Q: The target is a DUF3126 family protein from Candidatus Puniceispirillum sp., possibly just one domain of it, with this sequence: MNASETAKVQRYLRQRFGNNKLSIARRENKEDSADLMLEDEFIGVVFQDNEDGETCYHVQISILEEDLEDIV

The starting binder is this nanobody: QVQLVESGGGLVQAGGSLRLSCAASGFTLRKYVVWWYRQAPGKEREWVAAIDGASGVTWYADSVKGRFTISRDNAKNTVYLQMNSLKPEDTAVYYCNVARLGKKPSEGNYWGQGTQVTVSA

The predicted pose of the binder on its target:
């Protein structure tokens, strides 16, 4: 994902989820994936898929049971 | 004590195969996303493959797609990189890196020391 693609996906996610604290942090300039951040926390990965000549982006988030709080 | 140790590197002829291991102690890899990186002499480090330890979802760099397979064994707290159809350009030190889901990078990002892979023509 290049810088332009990253900025567009970040804007889309921020608008869709209504949260301007979401960000996409690139690890390397030539990677097909980047870190999904909420403020300063690593919460998942965004990776680019270019199969069949079309580009899409996948968001992978795993939620660990130990991170869930009781509902009160 | 937290440790992340790569093993399984060595010398192999072109077209050959190796399996690298990334073993963790002091923490559970299932809670982490695990990356393999490599660095050849005089080059920048590059990403190779990744796996989400919780979901098992994988993704690969274009240069290794169809040749390399990343997998996990959560019972052994280990991630593997199966490298097939090796080429001389795959020669590098291979590193594993982990990041804890839901944590700051300063609180759950670890690197191994690396394992050398050399592919002769």
């Amino acid at each position: 994902m290049n810088a332009s693609e990253t900025a567009k996906v970040q804007r889309y996610l921020r608008q869709r989820f209504g949260n301007n604290k979401l960000s996409i942090a690139r690890r390397e300039n030539k990677e097909d994936s980047a870190d999904l951040m909420l403020e300063d926390e690593f919460i998942g990965v965004v990776f680019q898929d270019n199969e069949d000549g079309e580009t899409c982006y996948h968001v992978q988030i795993s939620i660990l049971e130990e991170d869930l709080e009781d509902i009160v | 004590q937290v440790q992340l140790v790569e093993s399984g590197g060595g010398l192999v002829q072109a077209g050959g195969s190796l399996r690298l291991s990334c073993a963790a102690s002091g923490f559970t890899l299932r809670k982490y996303v695990v990356w393999w990186y490599r660095q050849a002499p005089g080059k920048e480090r590059e990403w190779v493959a990744a796996i989400d330890g919780a979901s098992g979802v994988t993704w690969y760099a274009d240069s290794v797609k169809g040749r390399f397979t990343i997998s996990r064994d959560n019972a052994k707290n280990t991630v593997y990189l199966q490298m097939n159809s090796l080429k001389p350009e795959d020669t590098a030190v291979y590193y594993c890196n982990v990041a804890r889901l839901g944590k700051k990078p300063s609180e759950g990002n670890y690197w191994g020391q690396g394992t050398q892979v050399t592919v002769s023509a």

Where do they meet?

A: On the target's strands around Phe42, Val45, Phe47 and Gln60, bordered by Arg27 and acidic residues such as Asp40 and Glu66. All three nanobody CDR loops and some framework residues take part. Numbering is sequential along each chain rather than by an antibody scheme. Every structure and binding effect here is computed, not measured.

Q: What happens when the binder's leucine 101 goes to methionine and asparagine 109 to tyrosine?

A: The variant is predicted to bind better. In CDR3, Leu101 lies against the target's Phe42 and Leu64; methionine keeps Phe42 and trades Leu64 for Ser62. Asn109 only grazes the target's Arg27, whereas tyrosine hydrogen-bonds to its Asp35 and meets Phe42. Either replacement could be responsible, and both carry forward into the current lead.

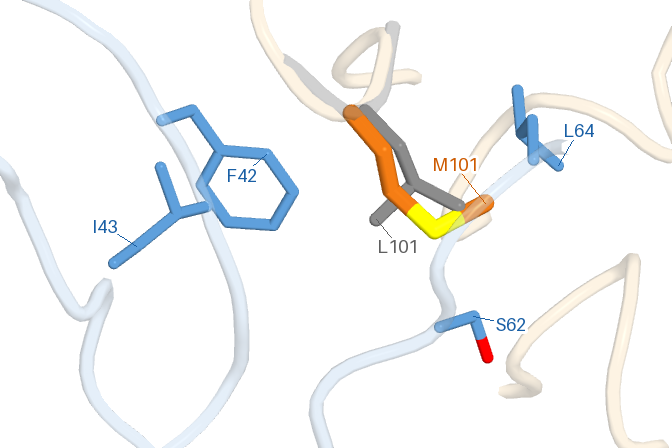
Leucine 101 to methionine near the target's Phe42, Ser62 and Leu64, with the old side chain gray, the new one orange and target residues blue. Only one of the repeated predictions is pictured each time, with dashes for its possible hydrogen bonds; only those that persist from model to model count as bonds in the text.

Q: And tryptophan 59 to valine, in CDR2?

A: It is predicted to bind far worse. Trp59 spreads across the target's Val45, Phe47 and Gln60, and with valine no reliable binding arrangement emerges. The small side chain probably cannot cover this largely hydrophobic patch.

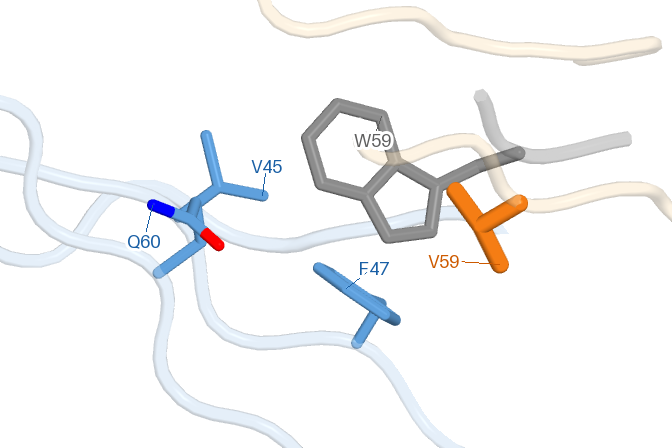
Tryptophan 59 to valine, with the target's Val45, Phe47 and Gln60.

Q: How does tyrosine 109 to glutamine fare?

A: It is predicted to be harmless, leaving binding about the same. Glutamine gives up the contacts with the target's Asp35 and Phe42 and merely brushes Arg27, while CDR2 makes a net gain in contacts with the target's Gln60. The tyrosine seems dispensable, though it stays in the current lead.

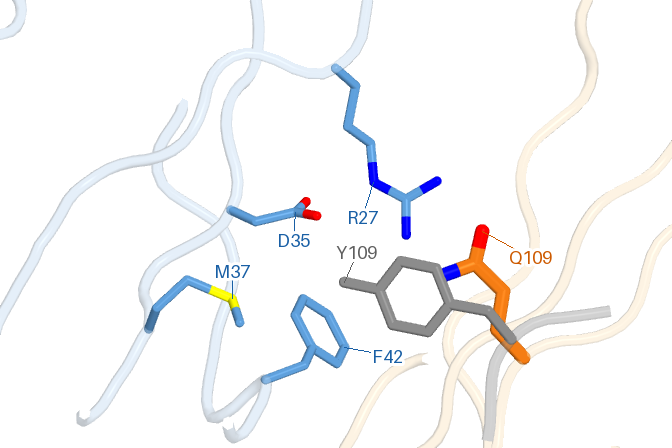
Tyrosine 109 to glutamine, with the target's Arg27, Asp35 and Phe42.

Q: What about asparagine 97 to glutamate, in CDR3?

A: The modelled interaction gets weaker. Asn97 hydrogen-bonds to the target's Arg27, and glutamate turns this into a salt bridge, so the contacts alone do not explain the decline. Perhaps stripping water from a charge near an acidic surface costs more than the bridge repays.

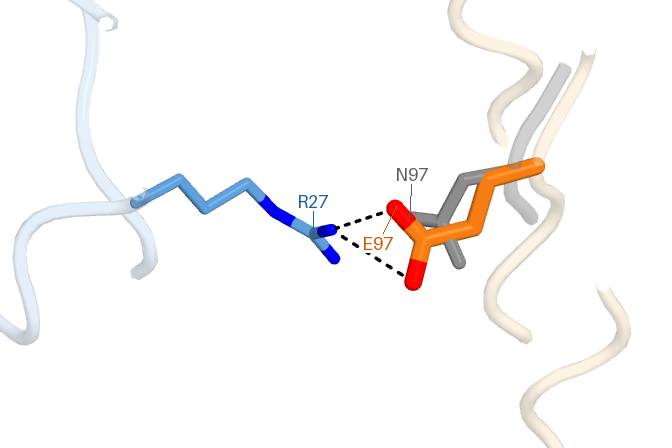
Asparagine 97 to glutamate beside the target's Arg27.

Q: What does alanine 99 to proline do?

A: It is predicted to destabilize the complex severely. Ala99, in CDR3, rests against the target's Phe42, but the proline variant has no dependable docked position. Proline removes a backbone NH and restricts the chain, which may distort the loop.

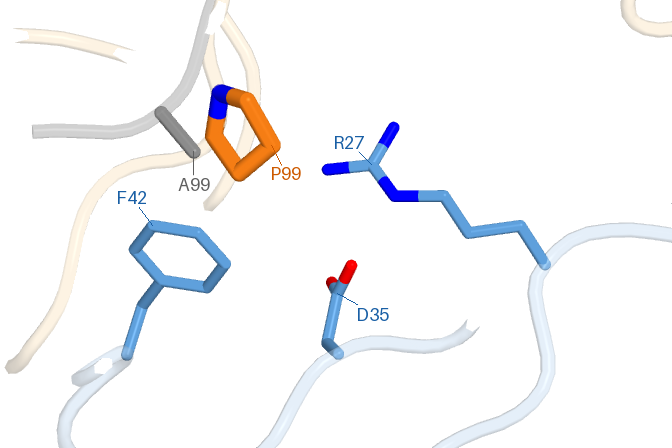
Alanine 99 to proline, overlaid on the earlier design's pose, with the target's Arg27, Asp35 and Phe42.

Q: Suppose serine 55 goes to leucine and tyrosine 109 to glutamate?

A: The pair underperforms badly in silico. In the current lead, CDR2's Ser55 skims the target's Gln60 and Ser62, and Tyr109 engages its Asp35 and Phe42; the variant cannot be placed with confidence. Glutamate might repel that aspartate, or leucine might crowd a polar spot, but the effects cannot be separated.

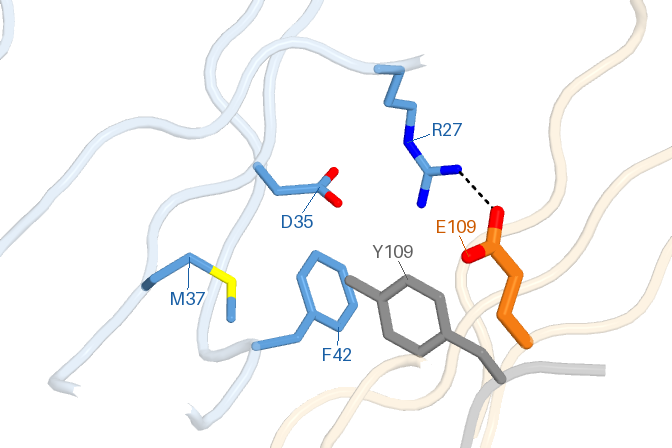
Tyrosine 109 to glutamate, with the target's Arg27, Asp35 and Phe42.

Q: And glycine 102 to alanine with lysine 104 to histidine, both in CDR3?

A: Together they are predicted to be very harmful. Gly102 makes a backbone-to-backbone hydrogen bond with the target's Phe42, and Lys104 a salt bridge with its Asp40. No convincing complex remains. Alanine may strain the backbone pairing, and the shorter, mostly neutral histidine is a poor partner for aspartate; either could matter.

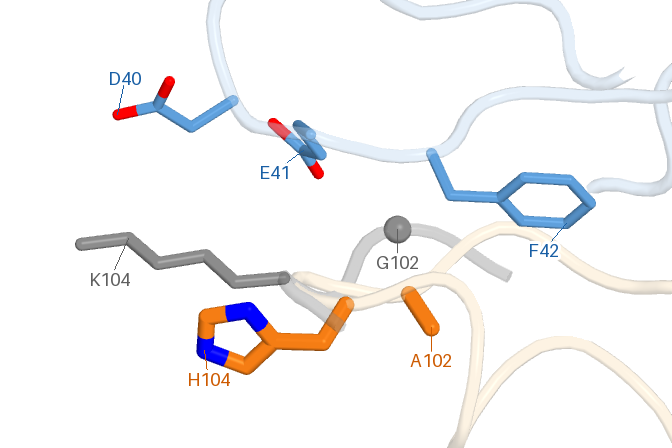
Glycine 102 to alanine and lysine 104 to histidine, with the target's Asp40, Glu41 and Phe42.

Q: What comes of proline 105 to tyrosine?

A: This variant is predicted to bind far better and becomes the current lead. In CDR3, Pro105 touches only the target's Met37. Tyrosine keeps that contact, packs against Phe42 and hydrogen-bonds to the target's Asp35, taking over both partners from the binder's Tyr109. The binder's Asp52 and Val57 also gain contacts with Gln60. A ring tipped with a hydroxyl appears well suited to hydrophobic residues lying beside a carboxylate.

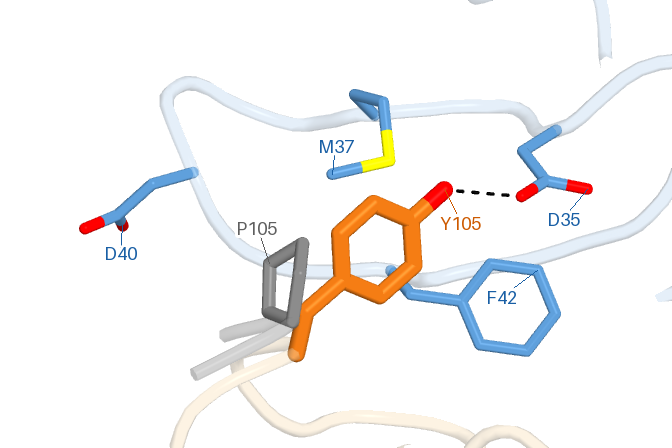
Proline 105 to tyrosine, with the target's Asp35, Met37 and Phe42.

Q: How about the binder's tryptophan 35 to phenylalanine, in CDR1?

A: Predicted binding is essentially unchanged. Tryptophan contacts the target's Arg27 and Phe42, and phenylalanine retains only Arg27, while the binder's Trp47 and Trp59 pick up the target's Ser33. A smaller aromatic ring seems sufficient, but the current lead keeps tryptophan.

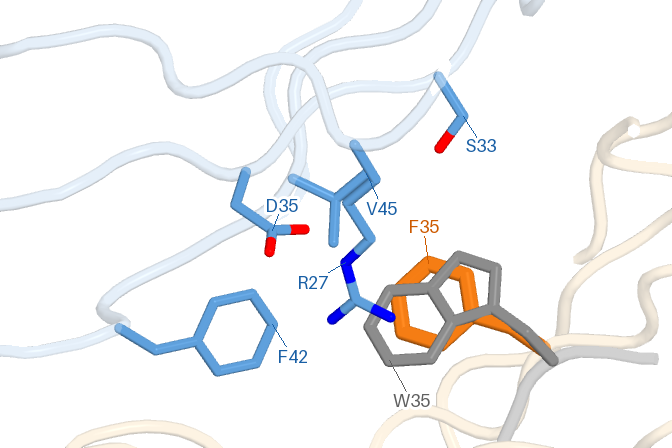
Tryptophan 35 to phenylalanine, with the target's Arg27, Ser33 and Phe42.

Q: What of alanine 54 to asparagine with asparagine 97 to isoleucine?

A: The modelled interaction gets much weaker. Ala54, in CDR2, hardly reaches the target's Ser62 and Leu64, and asparagine settles against Leu64. Isoleucine cannot keep Asn97's hydrogen bond to the target's Arg27, and the binder's Lys103 loses its salt bridge to Asp67. These polar losses are plausible causes, though neither replacement is tested alone.

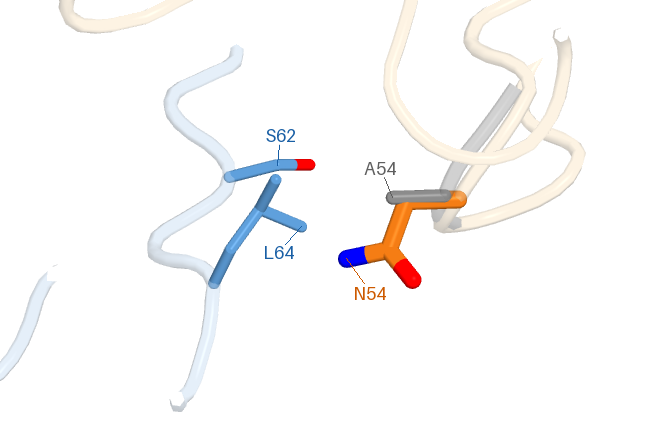
Alanine 54 to asparagine, with the target's Ser62 and Leu64.

Q: And the binder's lysine 31 to tyrosine with alanine 54 to valine?

A: This variant underperforms in silico. Tyrosine preserves the CDR1 lysine's packing against the target's Leu64 but forfeits its salt bridge with Glu66. Valine sits more closely against the target's Ser62 and Leu64, while the binder's Asp52 and Val57 let go of Gln60. The added packing may not repay these losses, but the blame cannot be divided.

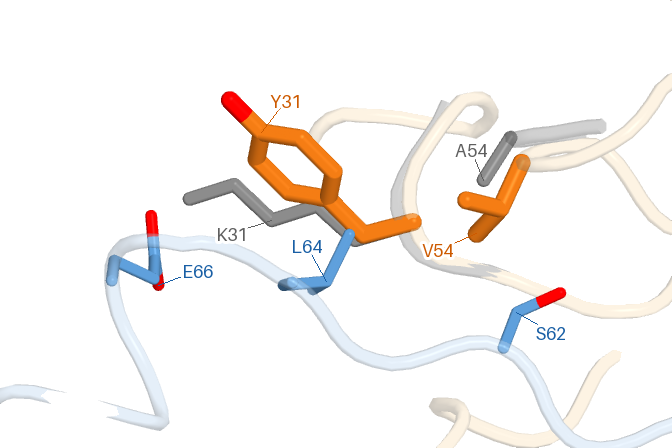
Lysine 31 to tyrosine and alanine 54 to valine, with the target's Ser62, Leu64 and Glu66.

Q: What follows from valine 33 to proline with tyrosine 109 to lysine?

A: The variant is predicted to bind much worse. The binder's Val33, in CDR1, sits on the target's Phe42 and Val45, while Tyr109 now only grazes Arg27. No trustworthy pose results. Proline disturbing the backbone at a central contact is a reasonable suspect, although lysine near that arginine could contribute.

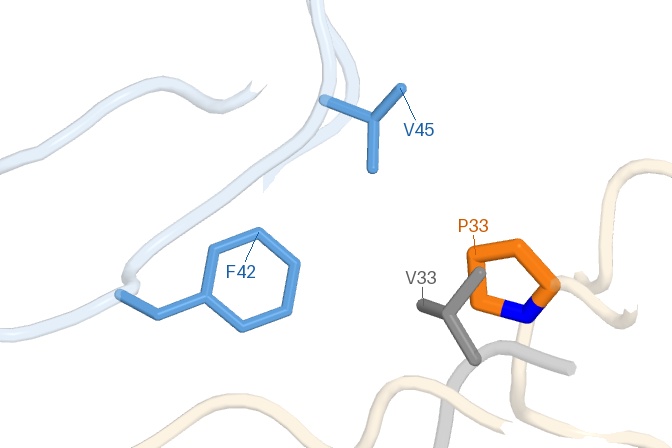
Valine 33 to proline, with the target's Phe42 and Val45.

Q: What does tryptophan 59 to leucine do?

A: It is predicted to destabilize the complex greatly. Of tryptophan's target partners, leucine keeps Phe47 but loses Val45 and Gln60, and the binder's Met101 slips off the target's Ile43 and Gly44. Taken with the valine variant, this suggests that the position needs a broad ring and that hydrophobicity alone is insufficient.

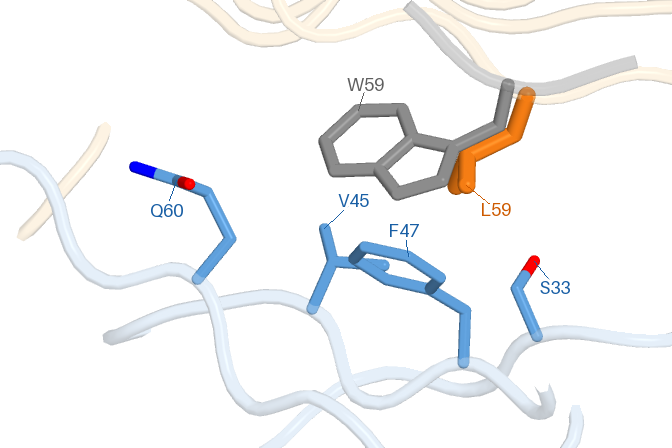
Tryptophan 59 to leucine, with the target's Val45, Phe47 and Gln60.

Q: And alanine 99 to serine?

A: That replacement is predicted to be very harmful. Serine keeps alanine's contact with the target's Phe42 and adds a hydrogen bond to Arg27, while the binder's Trp35 shifts from Phe42 to the target's Val45. The contacts do not account for so large a drop; a hydroxyl may be costly to bury beside the ring.

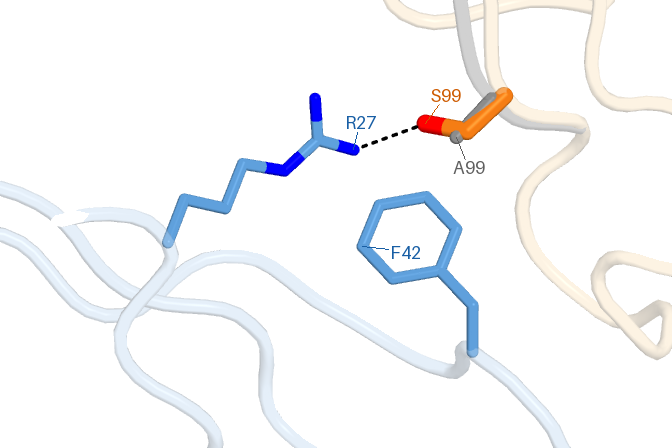
Alanine 99 to serine, with the target's Arg27 and Phe42.

Q: How do the binder's valine 33 to phenylalanine and tryptophan 35 to glutamine fare together?

A: They underperform heavily in silico. Phenylalanine touches the target's Phe42 and Val45, as valine does, while glutamine swaps tryptophan's packing on Arg27 and Phe42 for a hydrogen bond to Arg27. The binder's Arg45 loses its salt bridge to Glu28, and CDR2 loses contacts with Gln60. Extra bulk at 33, the missing ring at 35, or both may unsettle the fit.

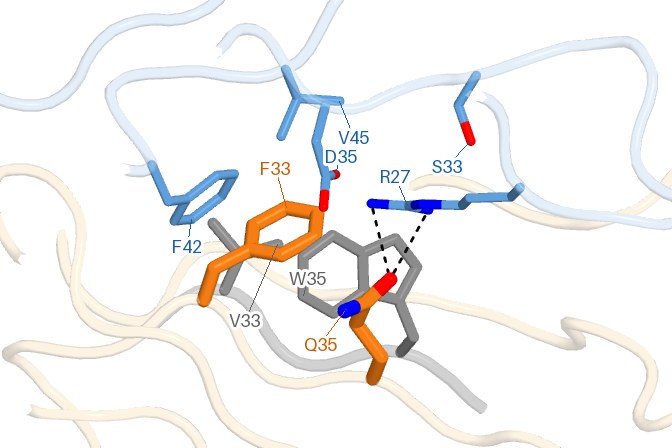
Valine 33 to phenylalanine and tryptophan 35 to glutamine, with the target's Arg27, Phe42 and Val45.

Q: What about serine 55 to lysine with lysine 103 to glycine?

A: Binding is predicted to be far worse. Ser55 hydrogen-bonds to the target's Gln60 in the current lead, whereas lysine finds no stable partner. In CDR3, glycine retains Lys103's backbone hydrogen bond with the target's Phe42 but has no side chain to bridge to Asp67 and Asp70. Both replacements remove polar contacts, so either may contribute.

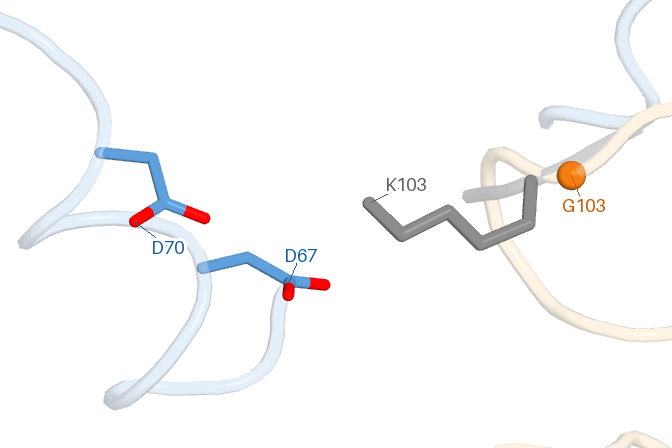
Lysine 103 to glycine, with the target's Asp67 and Asp70.

Q: And arginine 100 to lysine, in CDR3?

A: The modelled interaction weakens sharply. Arginine forms salt bridges with the target's Glu66 and Asp67, but lysine reaches only Glu66, and the binder's Asp52 loses its bond to Gln60. The charge is the same, so arginine's broad, forked tip is probably what lets it span both acids.

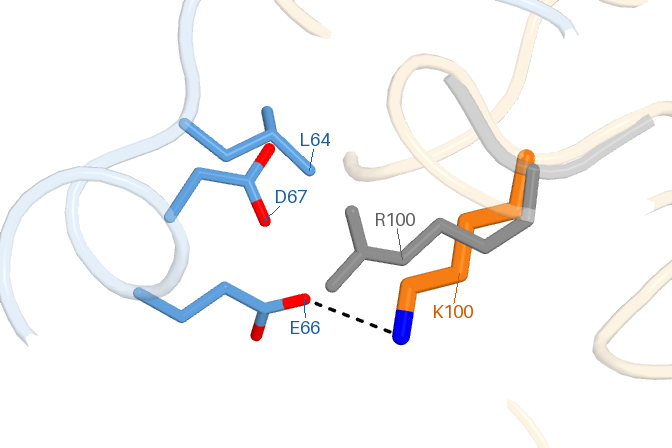
Arginine 100 to lysine, with the target's Glu66 and Asp67.

Q: What happens with glycine 102 to proline?

A: It is predicted to destabilize the complex profoundly. Glycine pairs with the backbone of the target's Phe42, while the proline variant yields no credible bound arrangement. Proline is rigid and lacks a backbone NH. Together with the variant containing alanine here, this suggests that the pairing may depend on glycine's small size and flexibility.

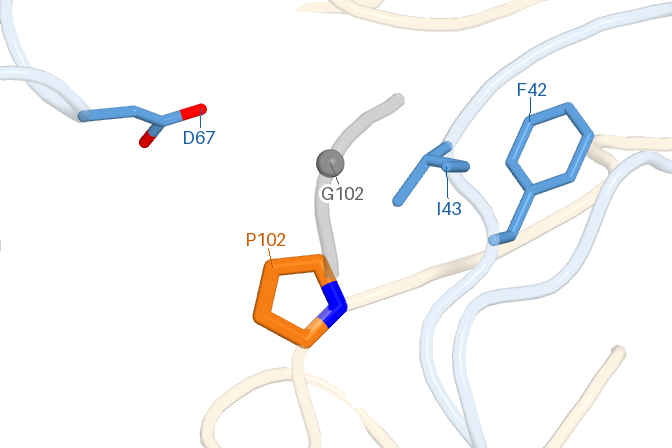
Glycine 102 to proline, overlaid on the earlier design's pose, with the target's Phe42 and Ile43.

Q: Which design comes out best overall?

A: The one combining leucine 101 to methionine, proline 105 to tyrosine and asparagine 109 to tyrosine. It is predicted to bind far better than the starting nanobody, with moderate confidence in the modelled interface.

Its sequence is: QVQLVESGGGLVQAGGSLRLSCAASGFTLRKYVVWWYRQAPGKEREWVAAIDGASGVTWYADSVKGRFTISRDNAKNTVYLQMNSLKPEDTAVYYCNVARMGKKYSEGYYWGQGTQVTVSA

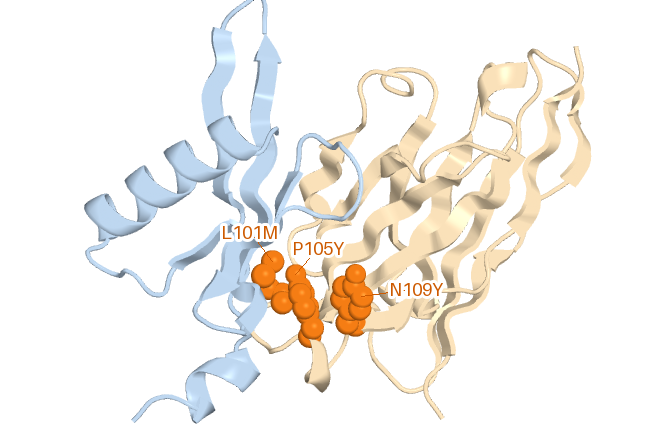
The final complex, with the target pale blue, the binder pale orange and the side chains that differ from the start as orange spheres.

Q: What does this target want from a binder?

A: The predictions favor close packing around the target's Phe42 and Val45. On the binder, that means alanine at 99, a broad tryptophan at 59 and tyrosine at 105, which also hydrogen-bonds to the target's Asp35. Binder position 35 accepts tryptophan or phenylalanine, and 109 accepts glutamine in place of tyrosine, at least before Tyr105 is introduced. The binder's Val33 and Met101 add packing, though their separate contributions are untested.

They also favor backbone pairing with Phe42 through the binder's Gly102 and Lys103, a neutral asparagine at 97 facing the target's Arg27, and positive charges along the acidic rim. The clearest case is the binder's Arg100; its Lys31, Lys103 and Lys104 are supported only by paired replacements.

The predictions argue against proline at 99 or 102, smaller aliphatic side chains at 59, lysine at 100, and adding a polar contact for its own sake, as with glutamate at 97 or serine at 99.